# Side-chain substitutions in a minibinder against a bacterial dehydratase

The site posed a mixed chemical problem. Aromatic and aliphatic side chains lay among polar groups and exposed backbone, mostly on loops and a short stretch of strand, so a binder had to cover greasy surface without stranding hydrogen-bonding partners. The target was 3-hydroxyacyl-ACP dehydratase from Myroides odoratus, an enzyme of fatty acid synthesis, and the binder was a helical minibinder of 66 residues.

Target sequence: MNNSFYILDYIPHCYPYRFIDSISEISKSHVIGKCFLSSESFFYKGHFPQSPITPGYIITEIMAQIGVLALGIYLNKENIQKINAAFLTSTNVKFFNISYPNDTITVKSKLIYYKLNTIKCKIEAYNQHELLLCKGVLTGKIK

Starting binder sequence: DLLDRILSDEEIHRFLREHEPFARRFAELMGADDSPEELATLFRNVQQSERGRAFLREALRRFEAQ

Predicted complex (target, then binder):
Amino acid sequence: MNNSFYILDYIPHCYPYRFIDSISEISKSHVIGKCFLSSESFFYKGHFPQSPITPGYIITEIMAQIGVLALGIYLNKENIQKINAAFLTSTNVKFFNISYPNDTITVKSKLIYYKLNTIKCKIEAYNQHELLLCKGVLTGKIK
Amino acid sequence: DLLDRILSDEEIHRFLREHEPFARRFAELMGADDSPEELATLFRNVQQSERGRAFLREALRRFEAQ
Repeated sequence: MNNSFYILDYIPHCYPYRFIDSISEISKSHVIGKCFLSSESFFYKGHFPQSPITPGYIITEIMAQIGVLALGIYLNKENIQKINAAFLTSTNVKFFNISYPNDTITVKSKLIYYKLNTIKCKIEAYNQHELLLCKGVLTGKIK
Repeated sequence: DLLDRILSDEEIHRFLREHEPFARRFAELMGADDSPEELATLFRNVQQSERGRAFLREALRRFEAQ
């Protein structure tokens, strides 16, 4: 843990909507983190009972929590007490494959820019076999 | 059976046009645009594994029945 463990303490999301388990790399320009998608997760009950797959919007949320929010918290570490809100303002993503129950999702995010409270990142999500699931550009505000 | 073999790109595009209810719901399921190119890319990649083909066959049955 390259001095990134404090970031997890500042992620506001809680079970069952917390999609960040660990951060393996983080710098001023990138973050890599992981999320395990237990087969008992709430969205699998309705997202095909007999043939469950991970909804695409869940993959996008994992990308947002790891790729945008965690990086944004790191970039504001000197002012972390003054952060009042963080939210997405746009998503532009493409899906390349399906995620299944018990997948471990790896998110790799690279900063495009961070200015005027706006953070924009190029983000990719992979399964545990390094298969590309989704990639795109997410933009958020950290106030 | 429909997906006992891997479909070519042309066959995938034709399939998605001929099975519009499936294509629409497949896009909704993934939270994706229903752009023909994006759906075809997703279909092409999913069909590469037996698990993916099994999913596509079951999805076709369920979505076309509605």

All structures were computer-generated, and all effects on binding were predicted from those models rather than measured. Each round applied one or more substitutions to the incumbent, the best design up to that point, and compared the result with it.

## 1. V46F and F55N

Binder V46, in helix 3, lay against target I98, while binder F55, in helix 4, rested on target F48, I53 and I98. The predicted effect of V46F with F55N was a large reduction in binding, and the pair was dropped.

The variant could not be placed reliably on the target. Phenylalanine may have crowded I98, and asparagine may have left a hydrophobic patch poorly covered, but the two effects could not be separated.

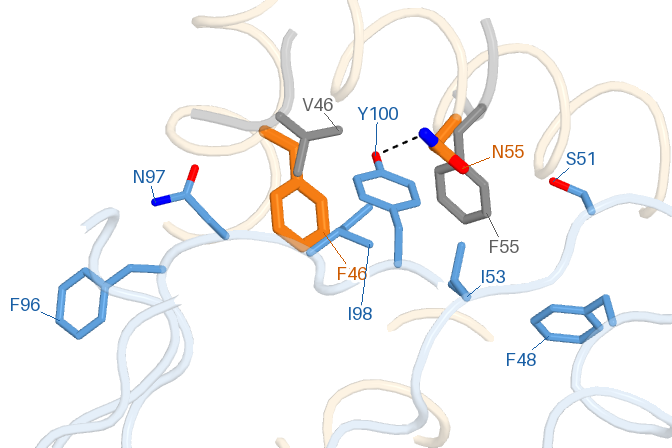
V46F and F55N near target F48, I53 and I98, with old side chains in gray, new ones in orange and target residues in blue. Only one of the repeated predictions is pictured each time, with dashes for its possible hydrogen bonds; some don't hold up in repeat predictions, and the text doesn't count them.

## 2. F55Y and F63H

Binder F55 and F63, both in helix 4, shared contact with target F48, and F55 also reached I53 and I98. Incorporating F55Y and F63H was predicted to reduce affinity, so neither was kept.

No dependable binding geometry emerged. Both substitutions retained a ring but added polar atoms, which may have been costly to bury against hydrocarbon. Either could have been responsible.

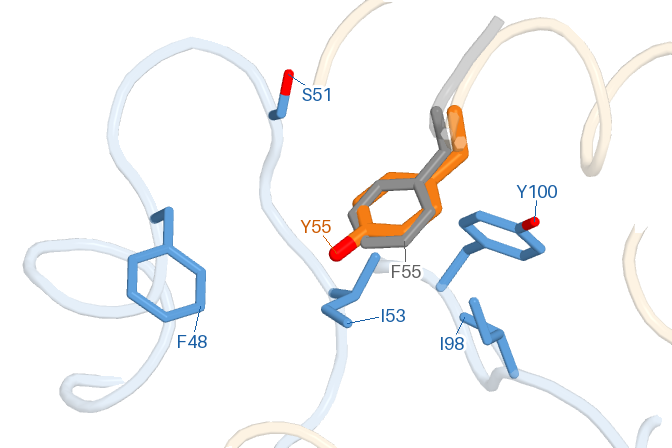
F55Y beside target F48, I53 and I98.

## 3. A65G

Binder A65, near the end of helix 4, made no lasting contact with the target. The modelled interaction of the A65G variant kept about the strength of the incumbent, which stayed in place.

Glycine was equally uninvolved, although binder F55 lost its contact with target F48 in this model. Glycine tends to weaken helices, but that probably mattered little so close to the chain end.

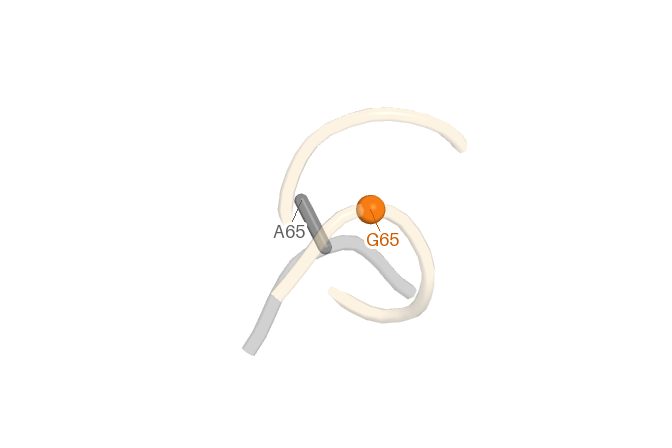
A65G, with no target residue close enough to be drawn.

## 4. N45S

Binder N45, in helix 3, formed a hydrogen bond to the backbone of target F96. Predicted binding after N45S was worse than that of the incumbent, and asparagine was retained.

The variant's position on the target was uncertain. Serine can also form hydrogen bonds, but its shorter side chain probably could not span the distance to that backbone.

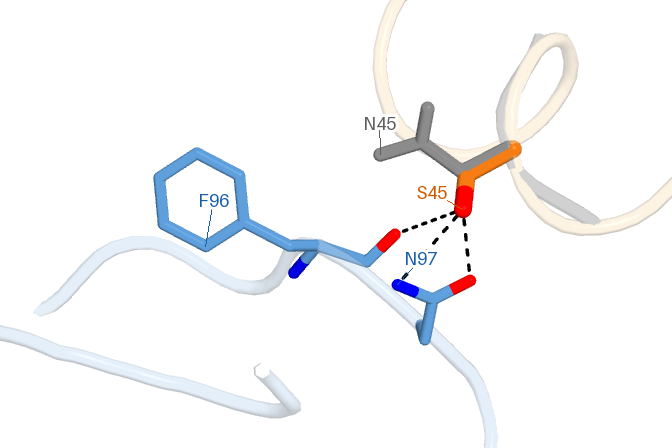
N45S beside target F96 and N97.

## 5. F55L

This round altered binder F55 alone, replacing the ring that bridged target F48, I53 and I98. The prediction for F55L was sharply reduced binding, and it was discarded.

Modelling gave no trustworthy complex. Since leucine is also hydrophobic, the result suggested that greasiness was insufficient here, and that the size and flat face of phenylalanine were needed to join these separate parts of the target.

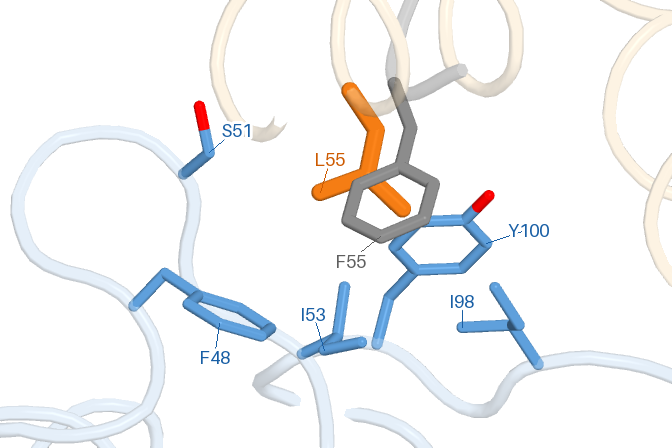
F55L among target F48, I53 and I98.

## 6. R62T

Binder R62, in helix 4, lay against the ring of target F48. Incorporating R62T was expected to boost affinity, and this variant became the incumbent.

Threonine only grazed F48, so added contact at this position did not explain the gain. One possibility was that removing a long, flexible, charged side chain lowered the cost of burying F48 among the neighbouring hydrophobic binder residues.

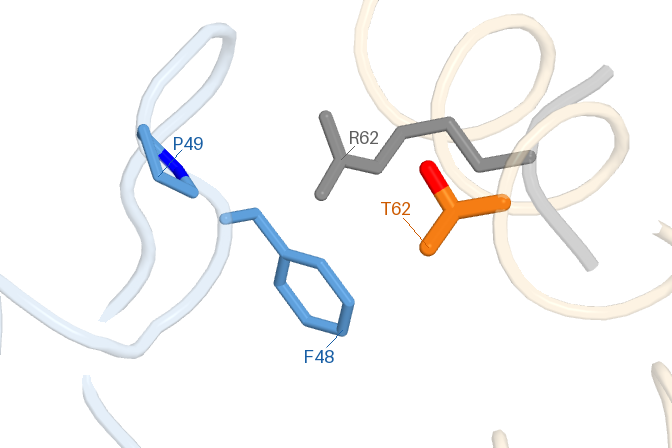
R62T near target F48 and P49.

## 7. T41S

Binder T41, in helix 3, had no persistent partner on the target. The computed interaction of the T41S variant lost strength against the incumbent, so threonine stayed.

Serine had no such partner either, and the contacts left the loss unexplained. The missing methyl group may have mattered within the binder itself.

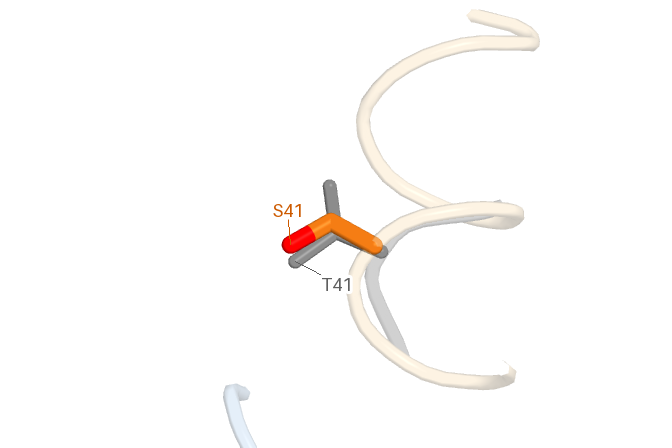
T41S, with no target residue near enough to be shown.

## 8. F26Y

Binder F26, in helix 2, made marginal contact with target I98. Binding after F26Y was predicted to be worse than that of the incumbent, and the substitution was set aside.

Tyrosine brushed I98 just as lightly, but other contacts disappeared: binder L29 no longer lay against target H47 or I53, and binder F63 left target F48. Accommodating the hydroxyl may have shifted the helices that presented those residues.

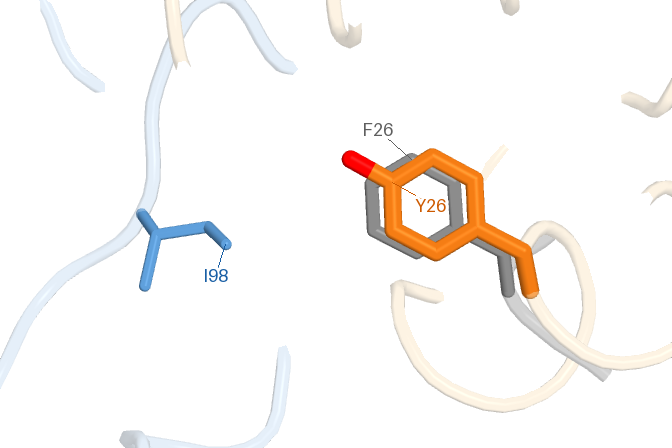
F26Y near target I98.

## 9. N45K

The amide of binder N45, hydrogen-bonded to the target F96 backbone, was exchanged for a long, positively charged side chain. The predicted effect of N45K was a steep drop in binding, and the incumbent stood.

The model did not settle on a credible arrangement. Lysine probably overshot the backbone or brought a charge where it could not be solvated. Together with serine, it suggested a need for a particular reach and geometry.

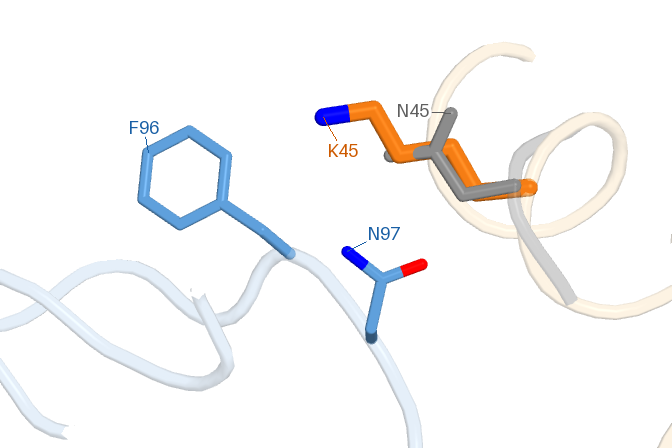
N45K beside target F96 and N97.

## 10. G31I

Binder G31, in the loop after helix 2, only just reached target F95. Incorporating G31I was predicted to lower affinity, so glycine remained.

Isoleucine did make more contact, nestling against target G56, Y57 and F95. Glycine at the end of a helix often adopts backbone angles that a β-branched residue tolerates poorly, so strain in the turn may have outweighed the added burial.

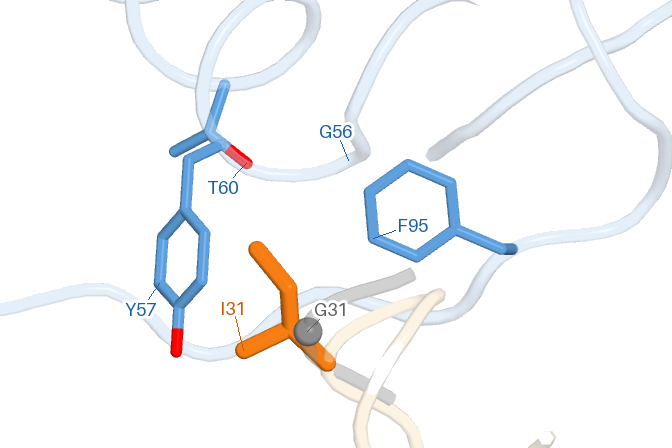
G31I near target G56, Y57 and F95.

## 11. R25K and S35D

Neither binder R25, in helix 2, nor binder S35, in the loop before helix 3, engaged the target consistently. The modelled interaction of the variant carrying R25K and S35D gained strength over the incumbent, and both were carried forward alongside R62T.

K25 stayed out of the interface, whereas D35 formed a salt bridge with target K94. That charge pairing was a plausible source of the gain, but neither substitution was tested alone, so the credit belonged to the pair.

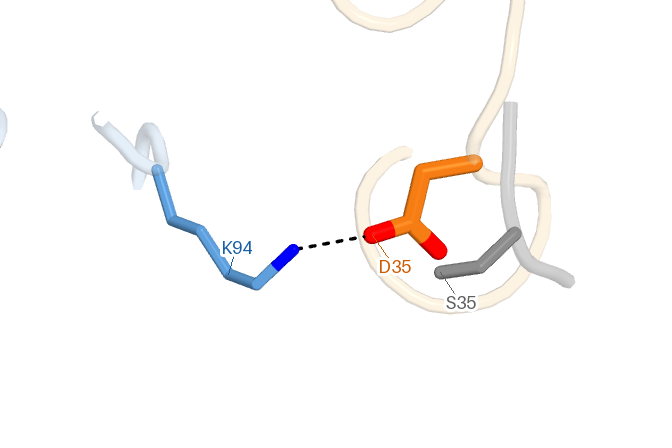
S35D beside target K94.

## 12. V46M

Binder V46, which sat against target I98, was this time changed on its own. Predicted binding after V46M was far worse than that of the incumbent, and valine was kept.

Methionine still touched I98, but binder F55 no longer did. Binder N45 gained a hydrogen bond to target N97 and binder E58 gained contact with target F48, evidently without compensating. The longer side chain may have displaced F55, and crowding would also fit the result with phenylalanine in round 1.

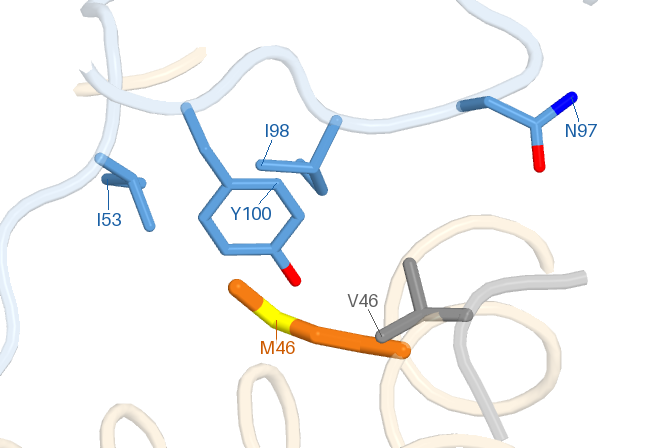
V46M among target I53, N97, I98 and Y100.

## 13. A65G

A65G was applied again, now to an incumbent carrying R25K, S35D and R62T, in which binder A65 still lay clear of the target. The prediction was essentially no change in binding, and it was not adopted.

Glycine made no regular contact, in keeping with a helix end that contributed little to the interface.

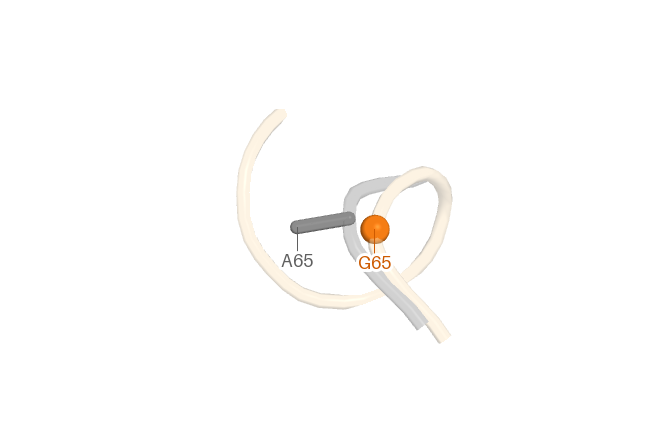
A65G, with no target residue within drawing range.

## 14. N45R

Binder N45, the partner of the target F96 backbone, was replaced by arginine. Incorporating N45R was expected to reduce affinity greatly, and asparagine again remained.

No reliable bound structure was obtained. Arginine is rich in hydrogen-bond donors but, like lysine, is long and charged. The position appeared to suit a compact neutral amide, with the shorter serine costly and the long cations much more so.

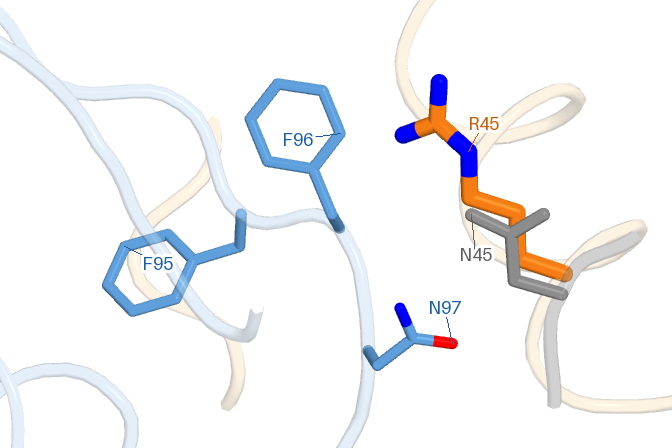
N45R near target F95, F96 and N97.

## 15. E38D

In the incumbent, binder E38 of helix 3 lay along target K94 and formed a hydrogen bond to the backbone of target F95. The computed interaction of the E38D variant was weaker than that of the incumbent, and glutamate stayed.

Aspartate kept contact with K94 and formed a salt bridge with it, but lost the backbone hydrogen bond. The extra methylene of glutamate probably supplied the reach for that bond, which seemed to be worth more than further pairing with a lysine already served by binder D35.

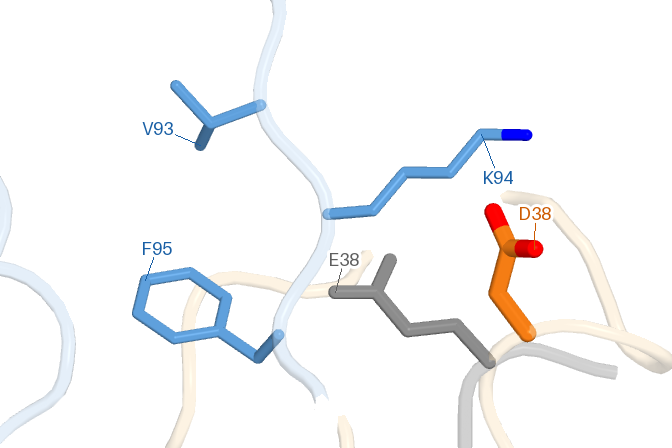
E38D beside target V93, K94 and F95.

## 16. F26Y and E58D

By this stage binder F26 rested against target I98, and binder E58, in helix 4, lay against target Q50 and S51. Binding after F26Y and E58D was predicted to be far worse than that of the incumbent, and both were discarded.

The placement of the variant was too uncertain to read contacts from. F26Y had been unfavorable alone in an earlier design. Aspartate, being shorter and a poorer helix former than glutamate, may have added to the loss, but its share was not isolated.

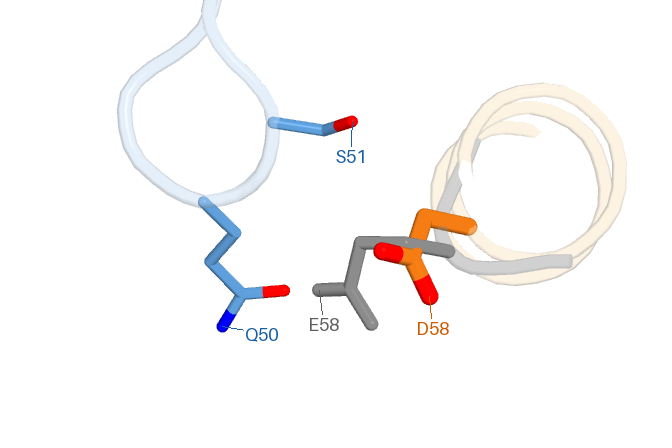
E58D beside target Q50 and S51.

## 17. E38S

Binder E38, which engaged target K94 and the F95 backbone, was changed to a small neutral residue. The predicted effect of E38S was reduced binding, so the incumbent was unchanged.

Serine made only glancing contact with K94 and no hydrogen bond to F95. Since aspartate had kept the charge and also fared worse, insufficient length was the likeliest common cause.

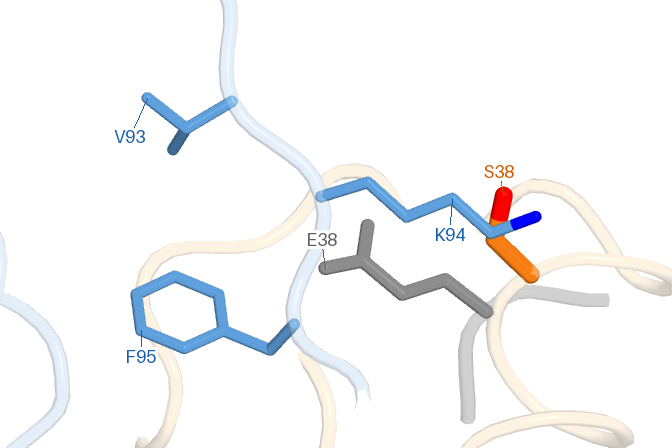
E38S near target V93, K94 and F95.

## 18. A32I

Binder A32, in the loop between helices 2 and 3, had no sustained contact with the target. Incorporating A32I was predicted to raise affinity, and the variant became the incumbent.

Isoleucine lightly touched target F95, a contact too small to explain the gain with certainty. It may have extended the hydrophobic cover of that ring or steadied the loop, while leaving the neighbouring glycine intact.

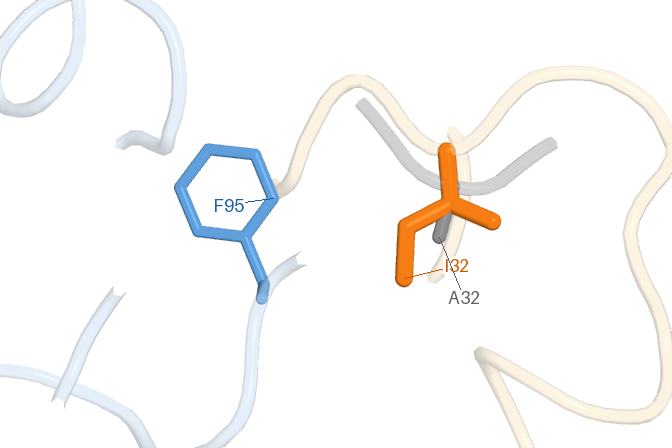
A32I near target F95.

## 19. I32F and F55L

Binder I32 skimmed target F95, and binder F55 still spanned target F48, I53 and I98. The modelled interaction of the variant with I32F and F55L lost a great deal of strength against the incumbent, and neither was kept.

The complex could not be modelled with confidence. F55L alone had caused a large predicted loss in round 5 and could have accounted for this one, leaving the effect of phenylalanine at position 32 unknown.

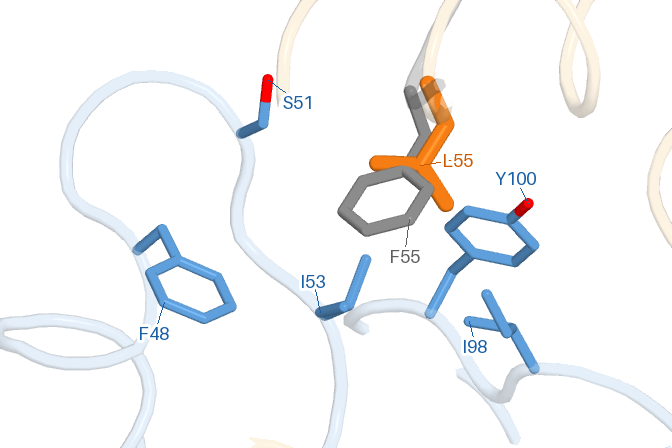
F55L beside target F48, I53 and I98.

## The resulting design

The best design overall came from round 18 and carried R25K, A32I, S35D and R62T. Its interface was modelled with confidence, and its predicted binding was far better than that of the starting design.

Final binder sequence: DLLDRILSDEEIHRFLREHEPFARKFAELMGIDDDPEELATLFRNVQQSERGRAFLREALRTFEAQ

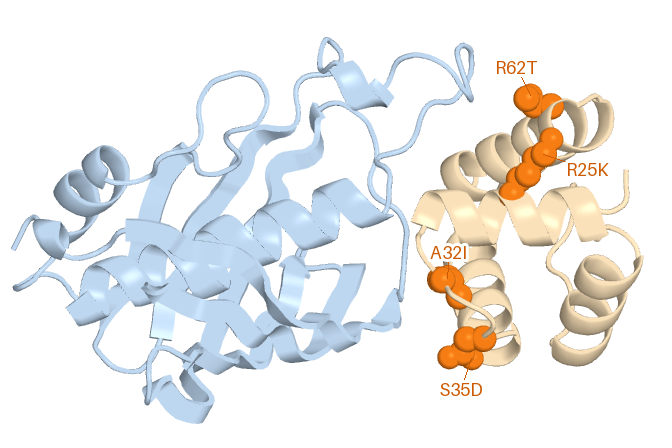
The whole final complex, with the target in pale blue, the binder in pale orange and the side chains that differ from the start as orange spheres.

## What the predictions favored

The predictions favored a closely fitted hydrophobic surface over target F48, I53, F95 and I98. Its centre was phenylalanine at binder position 55, with a compact valine at 46 and phenylalanine preferred to tyrosine at 26. Binder L29, M30, L42, A59 and F63 extended this surface, and binder R51 lay against target Y100, although none of these was varied alone.

Polar positions favored side chains of the right reach: asparagine at binder 45 for the target F96 backbone, and glutamate at 38 for target K94 and the F95 backbone. At the rim, the preferred design had threonine at 62, isoleucine at 32 and, introduced together with K25, an aspartate at 35 that paired with target K94.

The predictions argued against shrinking binder F55, enlarging V46, shortening E38, or giving position 45 a shorter or a long cationic side chain. They also favored keeping G31 and T41, and did not reward extra contact when it came at the apparent expense of the existing fit.